# Mutating a minibinder against bacterial gluconokinase

The target is a bacterial gluconokinase.

Target sequence: MICIVIGVSGSGKTTVGRELARALSLPFHDADDFHSAANVEKMRYGTPLTDEDRHDWLAALAAGLSAWEAAGGAVLACSALKEKYRAVLRAAVAHSLTWVVLEGDKELLVARLRARSGHYMKEQLLNSQLADYESPAYGLHLRIEATPETLVRQIMAHLEEGKEDNSAS

Starting binder sequence: MIEITEEVVEEYLRRVESSSLEEMQEIMNDLRDYINANYPGNMELAASFGKHYFIYLINEDNKEKKVKALQKALRFFRDFLRSQ

All structures here are models, and whether a mutation raises or lowers binding is a computed prediction that no measurement has confirmed.

## Step 1: Ala47Met

What happens when Ala47, in the binder's third helix, becomes methionine? Predicted affinity is far lower, and the starting design remains the incumbent, the design each new variant is built from and compared with.

The alanine's methyl group rests against the target's Ala59. With methionine, the binder can no longer be placed reliably on the target. Facing alanines let helices approach closely, so the likely explanation is that a long side chain has too little room here.

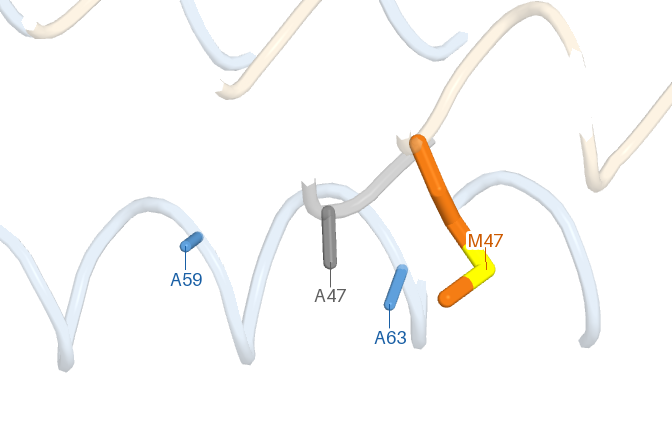
Ala47Met near the target's Ala59 and Ala63, with the old side chain in gray, the new one in orange and target residues in blue. Throughout, dashed lines are the polar contacts of just the one model drawn; the discussion ignores those that don't recur across predictions.

## Step 2: Ala47Phe + Tyr53Asp

How does the binder fare with a ring at position 47 and an acid at 53, both in helix 3? The pair is computed to be highly unfavorable and is dropped.

The binder settles in a different orientation, with Phe47 against the target's Phe34, Ala63 and Gly64 instead of Ala59. The binder's Tyr53 covered the target's Ala87 and Ala91, whereas Asp53 finds no lasting partner. Added bulk may displace the helix, and a short, charged side chain is a poor cover for methyl groups, but the two effects cannot be separated.

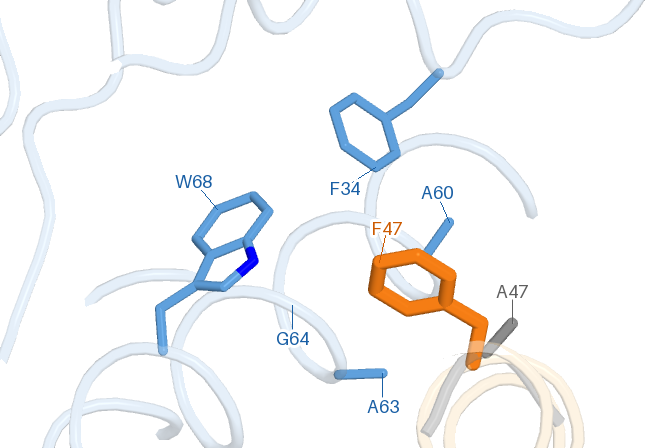
Ala47Phe with the old binder laid onto the new pose, beside the target's Phe34, Ala63 and Gly64.

## Step 3: Arg32Met + Phe54Arg

Suppose arginine leaves position 32 in helix 2 and appears at 54 in helix 3: what follows? Predicted affinity falls steeply, so the incumbent stays.

The binder's Arg32 lay against the target's Ala91. Its Phe54 sat among the target's Asp51, Arg54, His55, Leu58, Lys84, Tyr85 and Val88. The variant has no dependable docking geometry. A positive charge may be unwelcome beside the target's leucine, valine and lysine, though the mutation at 32 could also contribute.

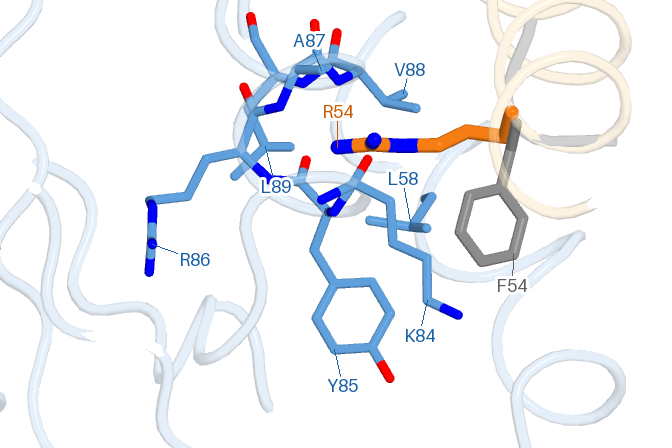
Phe54Arg laid onto the earlier design's pose, near the target's Leu58, Lys84, Tyr85 and Val88.

## Step 4: Asn42Gln + Phe49Gln

What about glutamines at loop position 42 and at position 49 in helix 3? Together they are computed to be very unfavorable, and neither is kept.

The binder's Asn42 only grazes the target's Ser66, and Phe49 just reaches the target's Ala91, yet the modelled complex becomes uncertain without them. Such light contacts hardly explain the loss. Perhaps one of these residues supports the binder's own fold.

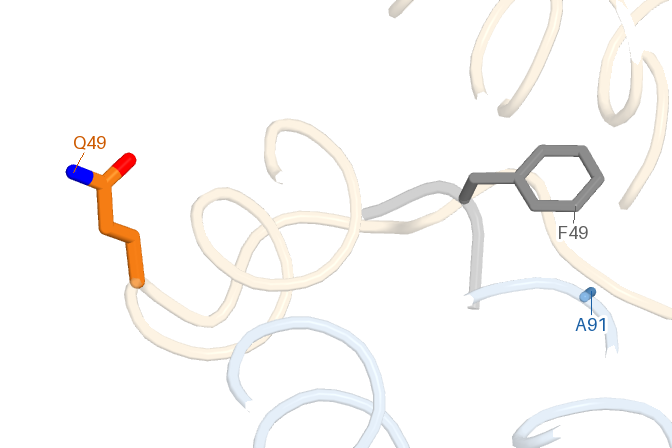
Phe49Gln laid onto the earlier design's pose, beside the target's Ala91.

## Step 5: Met43Trp + Phe54Leu

Is it a gain or a loss to enlarge position 43 and shrink 54, both in helix 3? Predicted affinity is much lower, and the variant is set aside.

The binder's Met43 lies across the target's Ala63 and Ala67, a shallow surface to which a flexible chain can adapt. Rigid tryptophan may fit it poorly, while leucine changes the shape presented to the target's Leu58 and Val88. No trustworthy arrangement emerges to show which matters more.

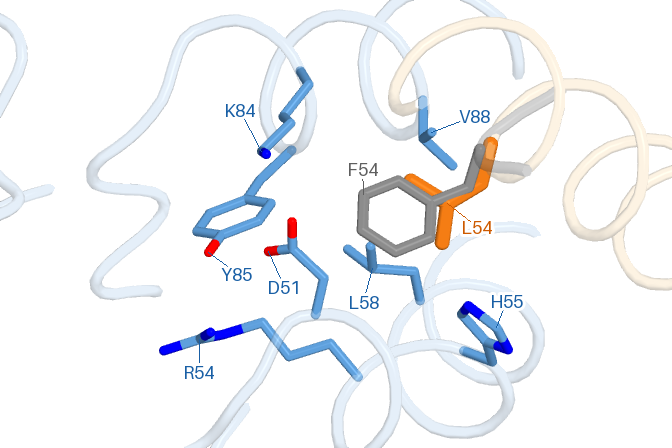
Phe54Leu laid onto the earlier design's pose, among the target's His55, Leu58, Lys84 and Val88.

## Step 6: Ala47Asn + Phe54Met

Where do an asparagine at 47 and a methionine at 54 lead? This combination is computed to be strongly unfavorable, leaving the incumbent unchanged.

Again the binder's position is unresolved. Asparagine puts a larger, polar group where a methyl met the target's Ala59, consistent with the crowding suggested by step 1. Methionine keeps position 54 nonpolar, but its own effect is hidden by the pairing.

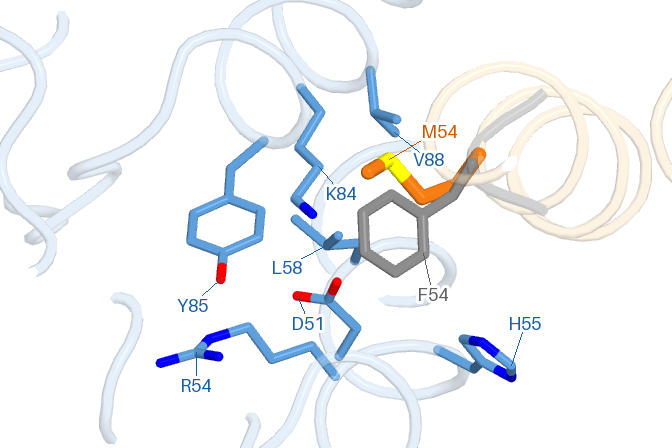
Phe54Met laid onto the earlier design's pose, among the target's His55, Leu58, Tyr85 and Val88.

## Step 7: Val9Ala + Val16Ala

What comes of trimming two valines in the binder's first helix? Predicted affinity is higher, and this variant becomes the incumbent.

Neither position makes sustained contact with the target, before or after. Elsewhere, the binder's Phe49 now sits firmly against the target's Ala91. Alanine suits helices better than valine does, and smaller side chains may let the binder's helices settle differently, but that is an inference, and the credit belongs to the pair.

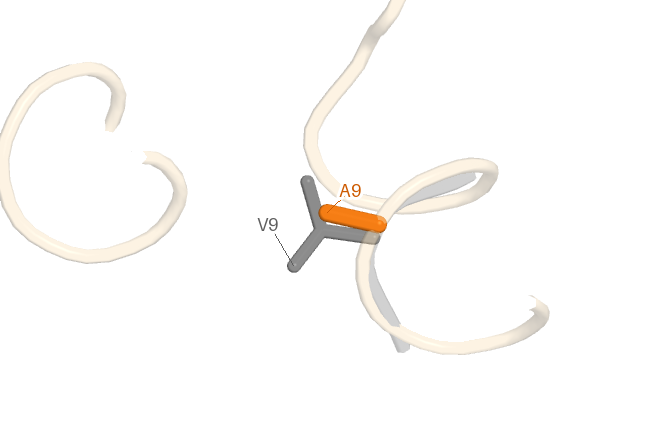
Val9Ala, with no target residue close enough to be drawn.

## Step 8: Met43Arg + Ile58Glu

How do two new charges in helix 3, at 43 and 58, play out? They are computed to be sharply unfavorable as a pair, and the step 7 design stands.

The binder's Met43 covered the target's Ala63 and Ala67, while Ile58 leaned on the target's Asp51 and Lys84. The variant yields no credible complex. Arginine brings a charge to a patch of methyl groups that cannot balance it, which is a plausible cost, but this step cannot judge either mutation alone.

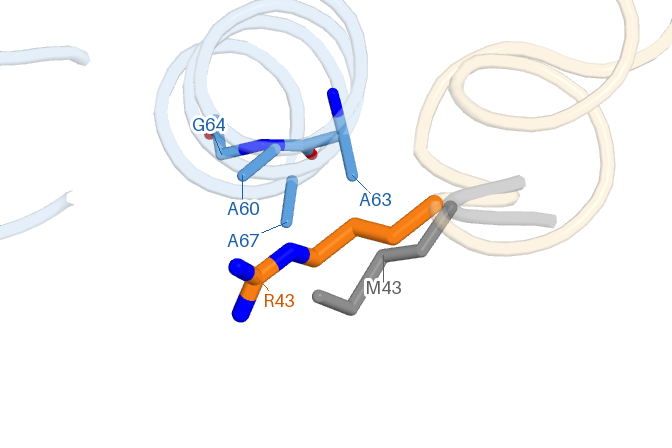
Met43Arg laid onto the earlier design's pose, near the target's Ala63 and Ala67.

## Step 9: Gly41Ile + Asn42Tyr

What if two neighboring loop residues both grow? Predicted affinity drops a long way, and the loop keeps its original sequence.

The backbone of the binder's Gly41 hydrogen-bonds to the target's Ser66, which Asn42 also brushes. After the mutations, the binder has no well-defined placement. Glycine and asparagine readily adopt backbone angles that are difficult for branched isoleucine, so the new pair may distort the turn or simply crowd the target.

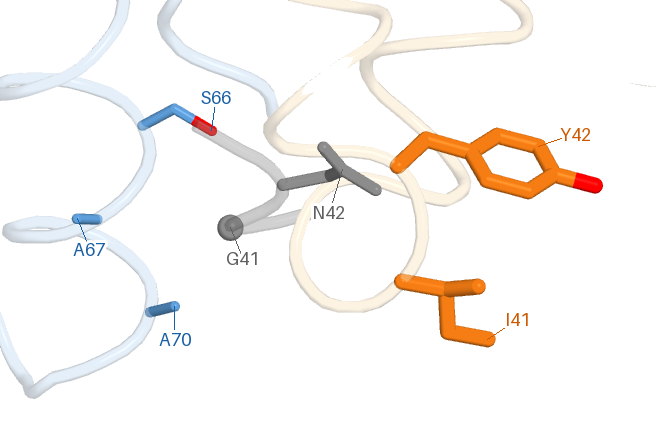
Gly41Ile + Asn42Tyr laid onto the earlier design's pose, near the target's Ser66, Ala67 and Ala70.

## Step 10: Glu64Arg

What does reversing a charge in helix 4 do? The mutation is computed to be favorable and joins the two alanines in the incumbent.

Neither the glutamate nor the arginine engages the target consistently, so contacts do not explain the gain. A less negative binder might better suit the acidic stretch around the target's Asp51, Glu52 and Asp56, but this is conjecture.

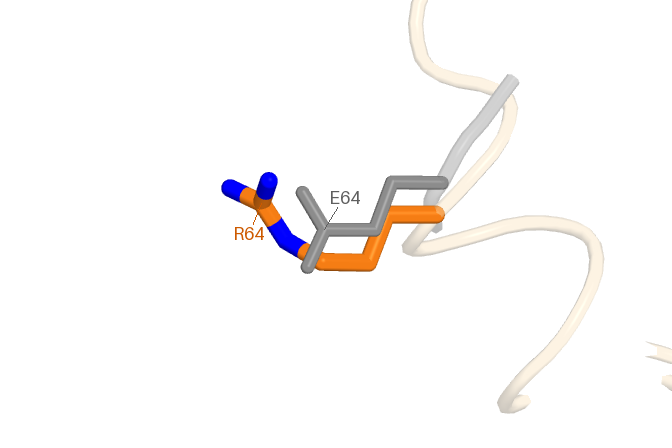
Glu64Arg, with no target residue near enough to appear.

## Step 11: Asp30Ile + Gly50Ala

And with isoleucine at 30 in helix 2 and alanine at 50 in helix 3? Predicted affinity is higher, so both are carried forward.

Position 30 stays clear of the target in both designs. The binder's Gly50 skimmed the target's Ala62 and Val88, and Ala50 keeps those light contacts while also reaching Leu58 and Ala59. The added methyl may fill a small nonpolar gap and steady the helix, although Ile30 could account for some or all of the gain.

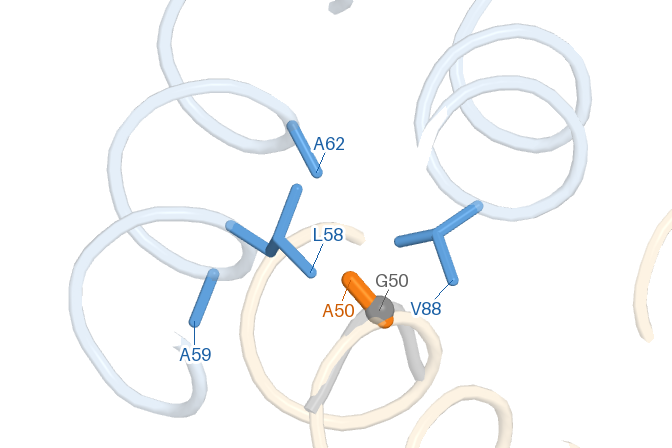
Gly50Ala facing the target's Leu58, Ala59, Ala62 and Val88.

## Step 12: Asn36Met + Gly41Asn

What is the effect of methionine at 36 in helix 2, with asparagine at loop position 41? Predicted affinity is far lower, and the step 11 design remains the incumbent.

The binder's Asn36 hydrogen-bonded to the backbone of the target's Ala91 and lay against Ala94, whereas Met36 merely rests on Ala91. Asn41 touches the target's Ala70, but the glycine's backbone bond to Ser66 is gone. Nonpolar contact appears to be a poor exchange for these hydrogen bonds, which probably help fix the binder's alignment.

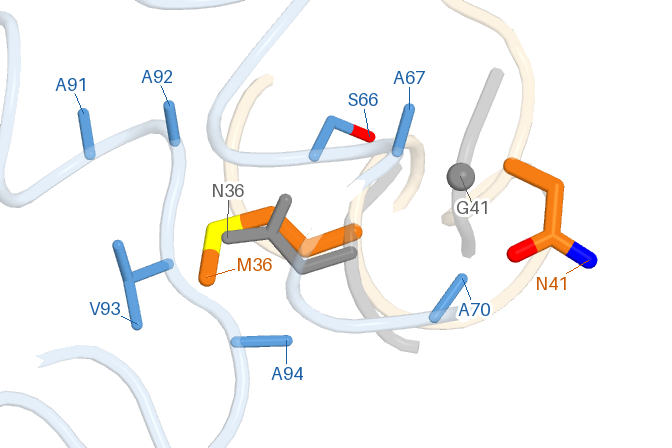
Asn36Met + Gly41Asn near the target's Ser66, Ala70, Ala91 and Ala94.

## Step 13: Phe54Ala + Ile58Glu

What results from cutting position 54 back to alanine while placing glutamate at 58? The pair is computed to be favorable and gives a new incumbent.

The phenylalanine's broad contact shrinks to light touches between the binder's Ala54 and the target's His55, Leu58 and Val88. The binder's Glu58 gives up isoleucine's contact with the target's Lys84, but lies against His55 and hydrogen-bonds to it, despite the nearby negative charge of the target's Asp51.

Removing the ring may give the glutamate room to reach the histidine. The same glutamate was part of the loss in step 8, so its effect either depends on context or was masked there by Met43Arg. The large ring is evidently dispensable in this setting, which also cautions against blaming position 54 alone for steps 3, 5 and 6.

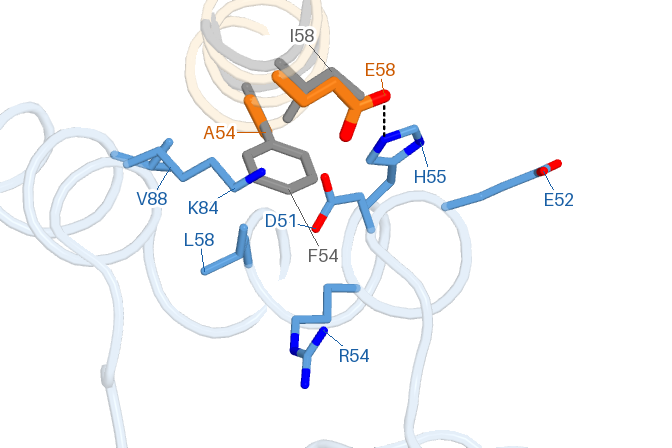
Phe54Ala + Ile58Glu near the target's Asp51, His55, Leu58 and Val88.

## Step 14: Ala54Phe + Leu57Glu

How does the design respond when phenylalanine returns to 54 and nearby Leu57 becomes glutamate? Predicted affinity is very much lower, and both mutations are discarded.

Phe54 recovers most of its old contacts, and the binder's Lys51 gains one with the target's Ala59. However, the binder's Ile55 and Glu58 no longer nestle against the target's His55. Its Leu57 lay along the target's Lys84, whereas Glu57 only brushes Ala87 and forms no salt bridge with that lysine. The ring may compete for space around the histidine, or the leucine's nonpolar contact may be the greater loss.

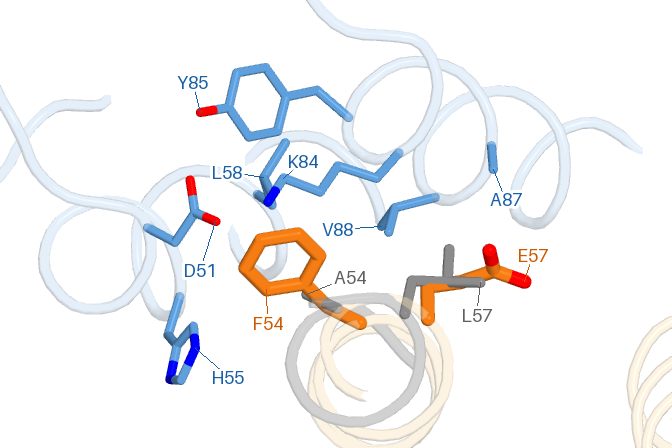
Ala54Phe + Leu57Glu near the target's His55, Lys84, Ala87 and Val88.

## Step 15: Phe49Trp

What does a larger aromatic ring do at position 49? It is computed to be unfavorable, though less severely than the other losses, and is not kept.

Tryptophan still meets the target's Ala91, as phenylalanine did, but the binder's Tyr53 loses its contact with that alanine. The bigger ring probably nudges its neighbor aside.

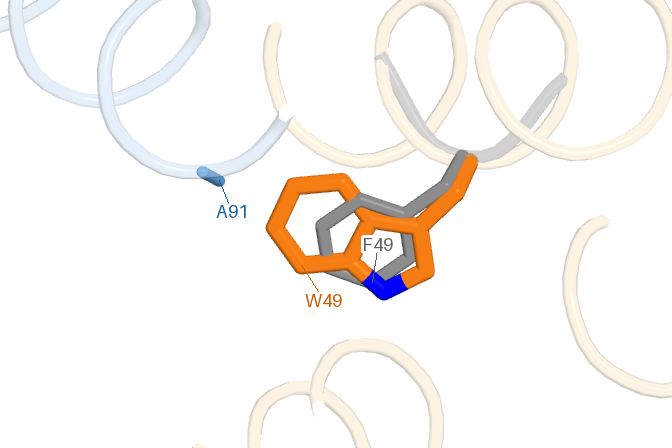
Phe49Trp beside the target's Ala91.

## The resulting design

The best design overall comes from step 13 and carries Val9Ala + Val16Ala + Asp30Ile + Gly50Ala + Phe54Ala + Ile58Glu + Glu64Arg. Its predicted affinity is far higher than that of the start, and its interface is modelled with confidence.

Final binder sequence: MIEITEEVAEEYLRRAESSSLEEMQEIMNILRDYINANYPGNMELAASFAKHYAIYLENEDNKRKKVKALQKALRFFRDFLRSQ

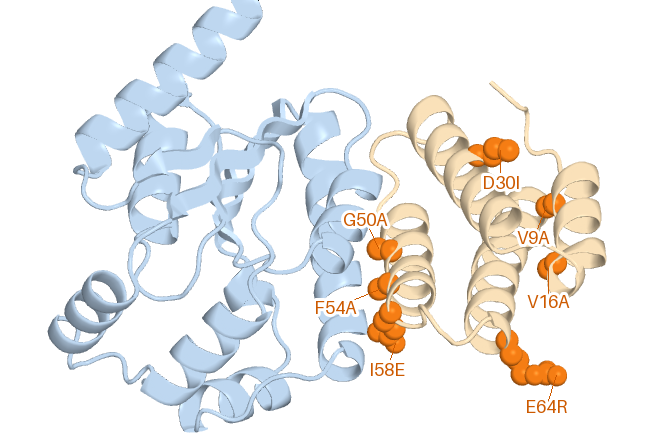
The whole final complex, with the target in pale blue, the binder in pale orange and side chains that differ from the start as orange spheres.

## What does this target want from a binder?

The predictions favor a close fit to alanine-rich helices, carried mainly by the binder's third helix. Small side chains suit its middle: Ala47 against the target's Ala59, with Ala50 and Ala54 lightly meeting the surface around the target's Leu58 and Val88. Larger nonpolar groups flank them. The binder's Met43 covers the target's Ala63 and Ala67, Phe49 and Tyr53 join Arg32 around the target's Ala91, and Leu57 lies along the target's Lys84.

The favored design also keeps specific polar links: the binder's Asn36 to the backbone of the target's Ala91, the Gly41 backbone to the target's Ser66, and a salt bridge from Lys51 to the target's Asp56. With alanine at 54, the binder's Glu58 hydrogen-bonds to the target's His55, supported by Ile55. Positions away from the interface are also worth varying, since helices 1 and 4 both gave predicted gains.

The predictions most directly disfavor extra bulk at binder positions 47 and 49. On the weaker evidence of paired mutations, they also disfavor rebuilding the loop at 41 and 42, giving up the hydrogen bond at 36, and placing charges at 43, 53 or 57.